Tuning a minibinder against a bacterial RNA-binding protein

The surface this binder covers is a set of beta strands and their flanking loops on an RNA-binding protein from Hyphomicrobiales. Small hydrophobic side chains lie along the strands, with charged residues around them. The binder, 69 residues long, lays its second and third helices across this patch.

Target sequence: MGNERQRIDKWLWHARIVRTRSDAARLVEAGHTRVNGQRVTAPGHALRLGDVVTVALDRSVRVIEVAGFCERRGSPRDAVVTYRSLEPGA

Starting binder: SREVRRLVRRGQRGVRAALAGEISYRDALRFLMEELVAKKAEGDRRAVDIVFDLIDIITEKAREARRRQ

In silico complex, binder last:
């Protein structure tokens, strides 16, 4: 049974966009994430399926659509199915 | 600053050109993403916010266009 919502900091960590839960929270608090075009600074912000998250990392930008939520942080294979990339590929 | 204003004008032209089909959505987004990384590394908070806004515009319009096709 999947969740319909998940905190943005937990989701970024589960999706392996960010390496640690703490780094995810700091990234959000620093104003480096947008959800559906709105700046989000609360690490507890609830994401929903279909939300578009834009993340400014140190060396890259991710533009990703929320496609799923996991109950725990799984393998990289589990992580990639939680989002769809909207940015150009390599 | 002058550099920020220049960035804004180029970014806005790129967004408008992509929406008009004159350049690819992918190329416009790639340019903006590269600028965002650069401006973040420079610590230019105003430029970061502006480029974020432009990326969000392009992304939203690309999703709308995909849905229509």
């Amino acid at each position: 049974m999947g969740n319909e919502r998940q905190r943005i900091d937990k989701w970024l960590w589960h999706a392996r966009i960010v390496r640690t839960r703490s780094d995810a929270a700091r990234l959000v608090e620093a104003g480096h994430t947008r959800v559906n075009g709105q700046r989000v600074t609360a690490p507890g912000h609830a994401l929903r399926l279909g939300d578009v998250v834009t993340v400014a990392l140190d060396r890259s930008v991710r533009v990703i659509e929320v496609a799923g939520f996991c109950e725990r942080r799984g393998s990289p294979r589990d992580a990639v199915v939680t989002y769809r990339s909207l940015e150009p590929g390599a | 600053s002058r550099e920020v204003r220049r960035l804004v004008r180029r970014g806005q032209r790129g967004v408008r050109a992509a929406l008009a089909g004159e350049i690819s959505y992918r190329d416009a987004l790639r340019f903006l993403m590269e600028e965002l990384v650069a401006k973040k590394a420079e610590g230019d908070r105003r430029a970061v916010d502006i480029v974020f806004d432009l990326i969000d515009i392009i992304t939203e319009k690309a999703r709308e266009a995909r849905r229509r096709q």

All structures and outcomes here come from a prediction model rather than measurement, so real binding may differ. Each variant is made from, and compared with, the best design so far, called the working design.

We begin with T to A at position 59, in the binder's third helix, where threonine rests against target V63. If this substitution is made, the binder is predicted to bind worse. Alanine only grazes target V63 and L86, and is probably too short to fill the space.

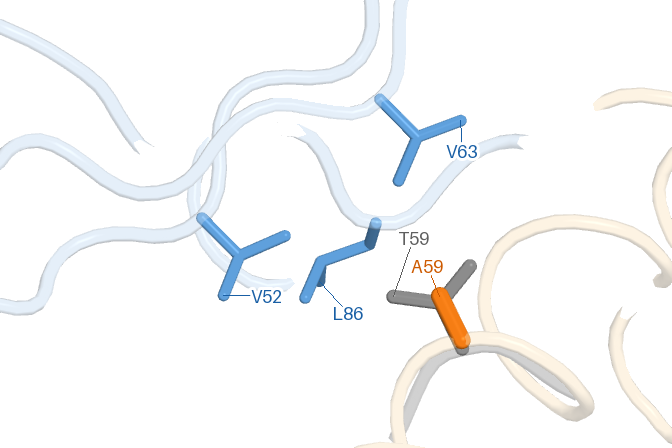
T to A at position 59 near target V52, V63 and L86, with the old side chain gray, the new one orange and target residues blue. Here and below, any dashes link polar atoms that lie close in one sampled model; some don't hold up in repeat predictions, and the text doesn't count them.

Next is V to E at position 37, in the second helix. The valine lies against target loop residues R59 and S60. This variant's predicted affinity sinks far below that of the working design. The model cannot place the binder reliably, so there are no new contacts to interpret. Despite the nearby arginine, the spot may need compact, nonpolar packing more than a negative charge.

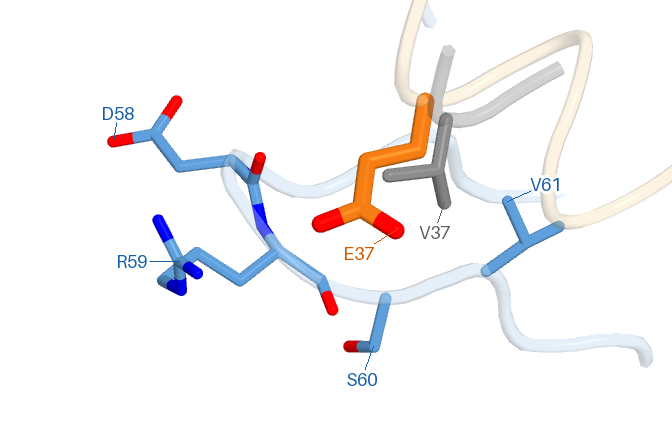
V to E at position 37, with target D58, R59, S60 and V61.

K to R at position 40 alters a lysine that touches target H32, A56 and L57, hydrogen bonds to the A56 backbone and forms a salt bridge with D58. The modelled complex is much looser. Arginine keeps the salt bridge and hydrogen bond, and trades packing against L57 for a bond to its backbone. These contacts do not explain so large a loss, though the broader tip may fit poorly.

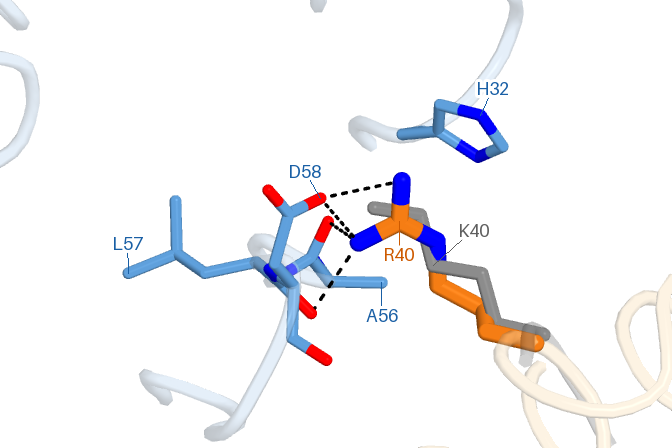
K to R at position 40, with target H32, A56, L57 and D58.

R to K at position 45 replaces an arginine that just brushes target A30. For predicted binding, the substitution is neutral. Lysine makes no lasting contact, and there was probably little to lose. The working design keeps its arginine.

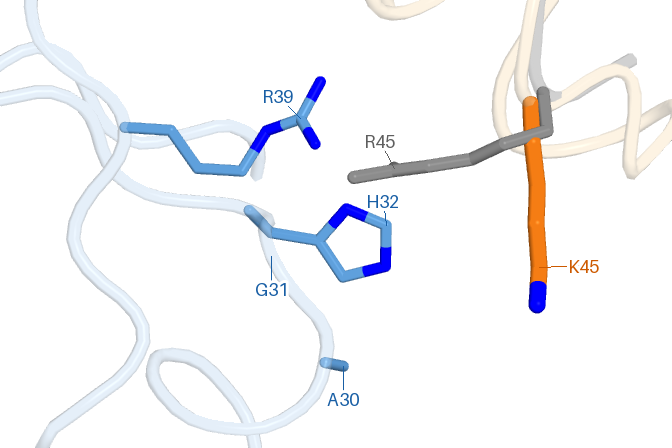
R to K at position 45, with target A30, G31, H32 and R39.

Further along that helix, R to K at position 66 changes a residue in light contact with target L86. The computed affinity seems about the same. Lysine does not settle against the target, suggesting that the light contact adds little at this stage, and the substitution is left behind.

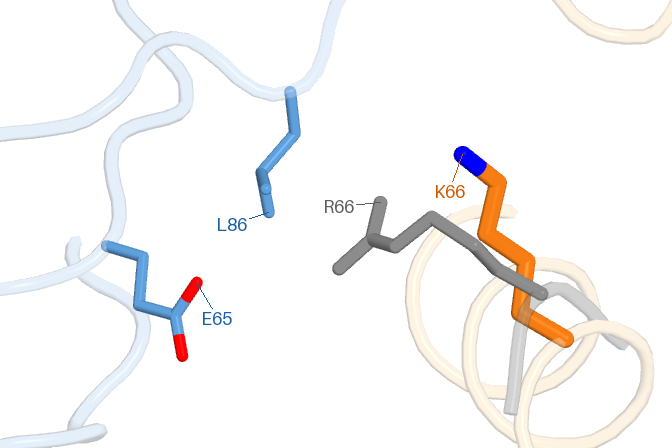
R to K at position 66, with target E65 and L86.

R to D at position 26 reverses the charge of a residue that leans on target P88. With this substitution, predicted binding improves, and D26 enters the working design. Aspartate leans on the same proline, so the contacts do not explain the gain. One possibility is that a negative charge suits the early turns of a helix, especially with the binder's own R30 a turn away.

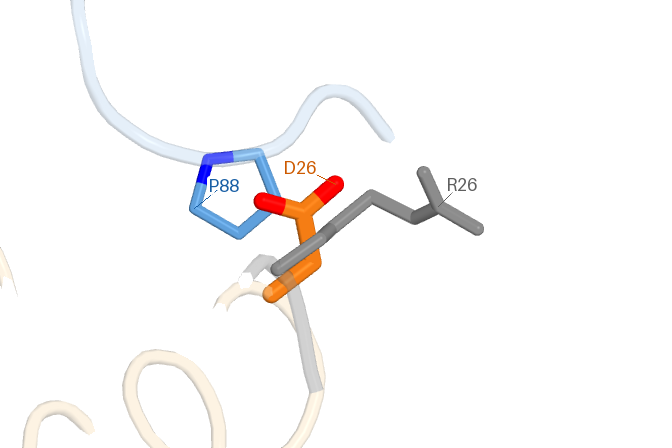
R to D at position 26, with target P88.

M to Y at position 33 puts an aromatic ring where methionine meets target V61 and E87. If this change is made, the binder is expected to bind less well. Tyrosine keeps both partners and also reaches target V63 and P88, but binder K40 loses its hydrogen bond to target A56, and binder T59 comes away from V63. The rigid ring appears to make room at its neighbors' expense.

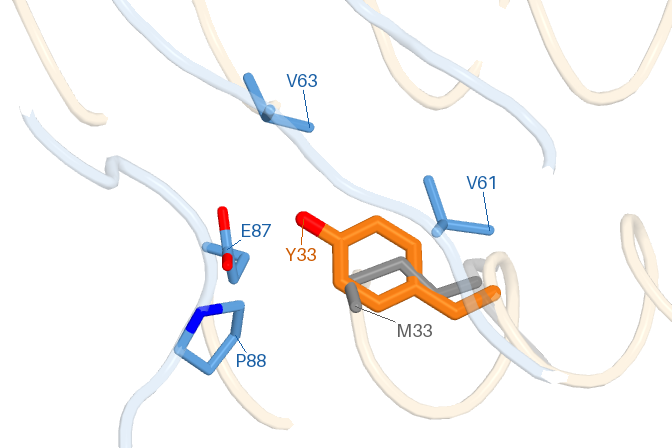
M to Y at position 33, with target V61, V63, E87 and P88.

The next variant pairs D to F at position 26 with R to I at position 30. Both old residues sit against target P88. Its predicted affinity falls far below that of the working design, and no dependable binding arrangement emerges. Two hydrophobic side chains may be unsuitable at this edge, but neither can be blamed alone.

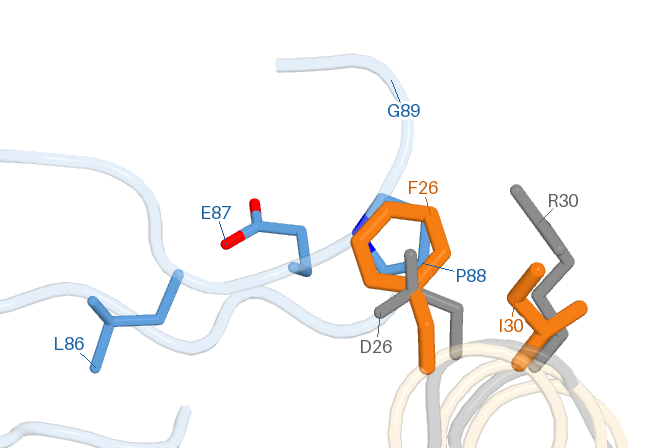
D to F at position 26 and R to I at position 30, with target L86, E87, P88 and G89.

D to S at position 56 removes an aspartate that forms a salt bridge with target R34 and touches G37. The modelled complex is about as tight as before, and the working design is unchanged. Serine only skims G37. The lost bridge may be dispensable because binder D49 and D53 are also placed to pair with R34.

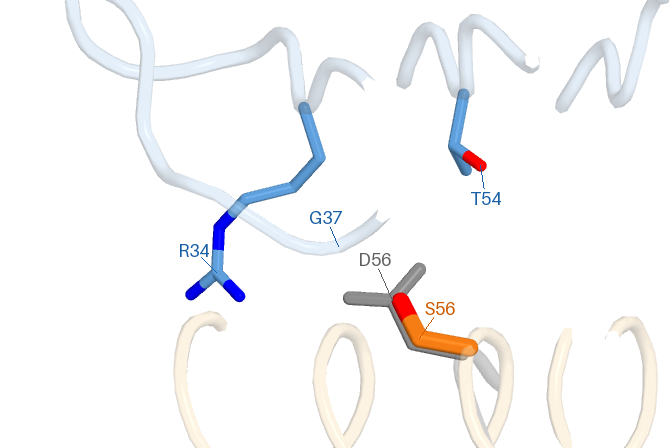
D to S at position 56, with target R34, G37 and T54.

K to A at position 39 shortens a second-helix residue that has no stable contact with the target. For binding, the substitution is predicted to be beneficial, and A39 joins D26 in the working design. Alanine makes no stable contact either, so any explanation is indirect. It favors helix formation and might steady the segment carrying binder K40.

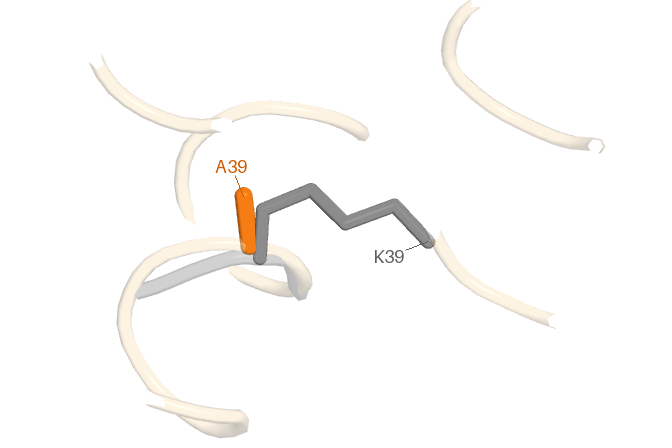
K to A at position 39, with no target residue near enough to show.

M to Q at position 33 comes together with E to A at position 42. The methionine contacts target V61 and E87, while the glutamate has no regular partner on the target. The computed affinity appears much lower. Glutamine touches V61 and hydrogen bonds to its backbone but gives up E87, and A42 remains out of contact. Putting a polar group in a hydrophobic spot is a plausible cause, although the two effects cannot be separated.

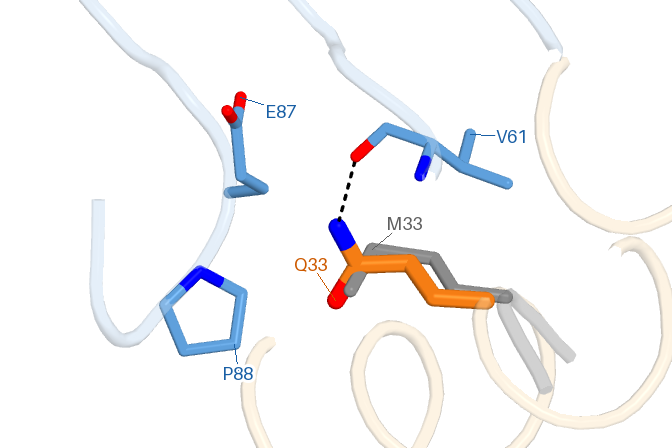
M to Q at position 33, with target V61, E87 and P88.

F to W at position 52 enlarges a ring nestled among target H32, R34, T54 and A56. With tryptophan, predicted binding weakens. The new ring keeps those partners and adds T33. However, binder L36 parts from target A56, binder D49 loses a backbone hydrogen bond with target R34, and binder D56 leaves target G37. The extra bulk probably disturbs the surrounding fit.

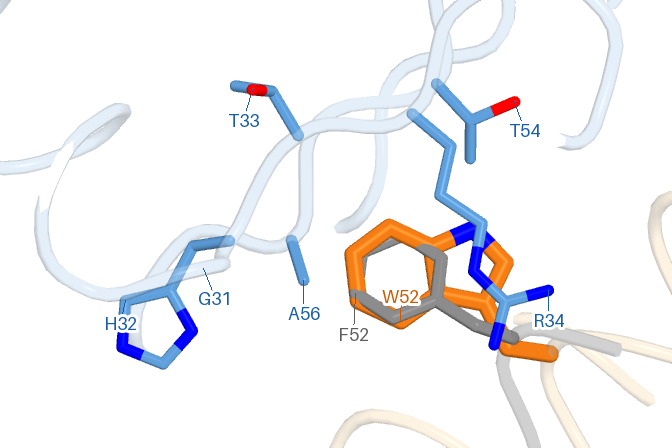
F to W at position 52, with target H32, T33, R34, T54 and A56.

F to N at position 52 exchanges the same nestled ring for a small polar side chain. If this substitution is made, the binder is predicted to bind far worse. Asparagine finds no lasting contact, and the binder sits differently on the target. Together with the tryptophan result, this suggests that the site needs a hydrophobic group about the size of phenylalanine.

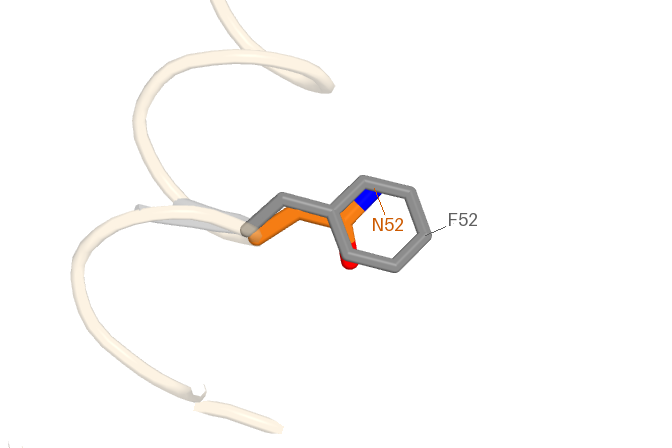
F to N at position 52, with the old binder overlaid on the new placement and no target residue near enough to show.

Another variant combines M to A at position 33 with T to V at position 59. The methionine rests on target V61 and E87, and the threonine on V63. Its predicted affinity drops below that of the working design. Valine still meets V63, but alanine retains only V61, and binder D49 loses its backbone hydrogen bond with target R34. Losing methionine's reach would fit the other results at position 33, though the valine may contribute too.

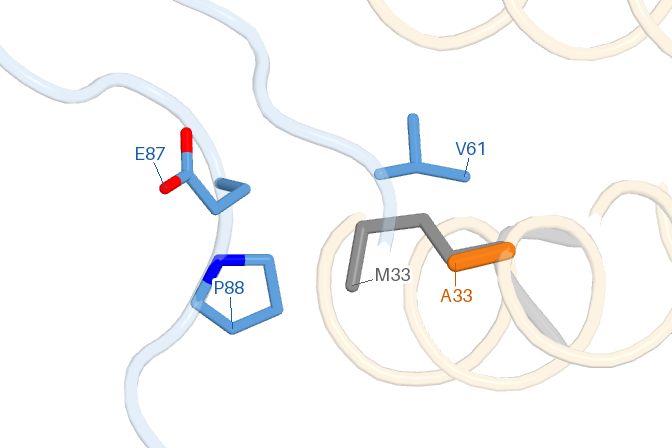
M to A at position 33, with target V61, E87 and P88.

V to M at position 48 is paired with A to I at position 62, toward opposite ends of the third helix. The valine scarcely reaches target H32, and the alanine has no consistent contact. The modelled complex is tighter, and both substitutions enter the working design. Methionine now lies against H32, isoleucine brushes target L86, and binder R66 settles onto L86 as well. Longer side chains may close gaps at the margins, although neither substitution can take the credit alone.

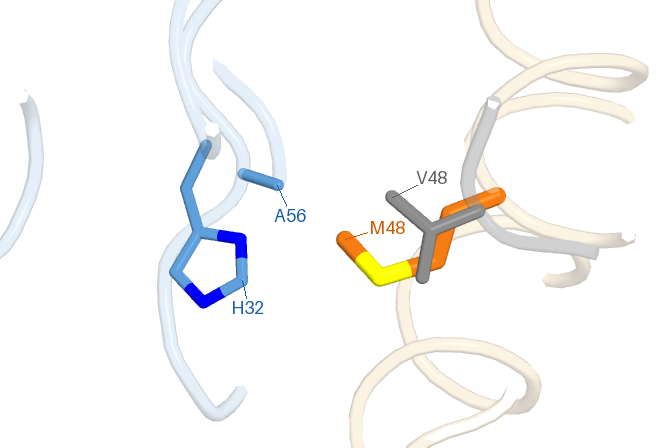
V to M at position 48, with target H32 and A56.

F to L at position 31 changes a second-helix residue with no persistent target contact. With leucine, predicted binding holds steady. It too stays off the target, so the position probably tolerates either hydrophobic residue. The working design keeps F31.

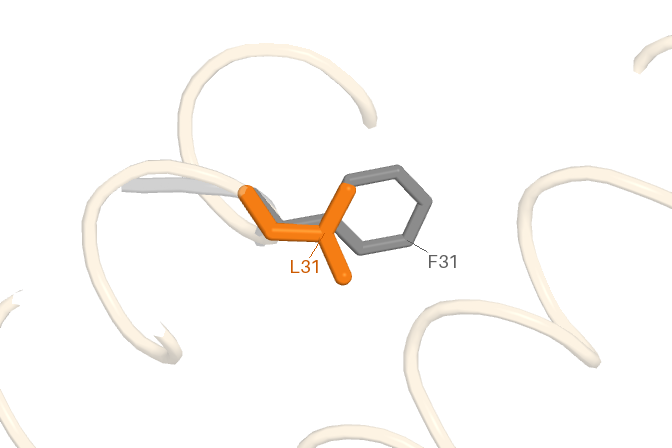
F to L at position 31, with no target residue near enough to show.

The best design overall carries D26, A39, M48 and I62. It is predicted to bind far better than the starting binder, and its interface is modelled with confidence.

Final binder: SREVRRLVRRGQRGVRAALAGEISYDDALRFLMEELVAAKAEGDRRAMDIVFDLIDIITEKIREARRRQ

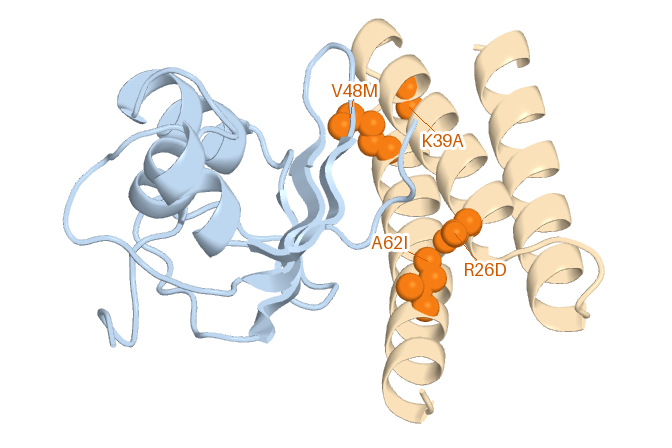
The final complex, with the target pale blue, the binder pale orange and the side chains that differ from the start as orange spheres.

On this target, the predictions favor a hydrophobic center with closely matched side chains. That means phenylalanine at binder position 52 against target H32, R34 and T54, and flexible methionine at 33 against target V61 and E87. Nearby, binder L36 covers target A56 and V61. Valine is preferred to glutamate at 37, and threonine to alanine at 59.

Among the polar contacts, the predictions favor lysine specifically at 40, where it meets target D58 and the A56 backbone. Binder D49 and D53 pair with target R34, and binder R63 with target E65, though none of these was varied. Away from the center, the model prefers aspartate at 26, alanine at 39, and the longer hydrophobic pair at 48 and 62.

The changes to avoid, by these predictions, are bulkier rings at 33 or 52, a small polar residue at 52, a negative charge at 37, arginine at 40, and phenylalanine at 26 combined with isoleucine at 30. Added bulk seems most useful where it fills a gap at the edge and leaves the central contacts in place.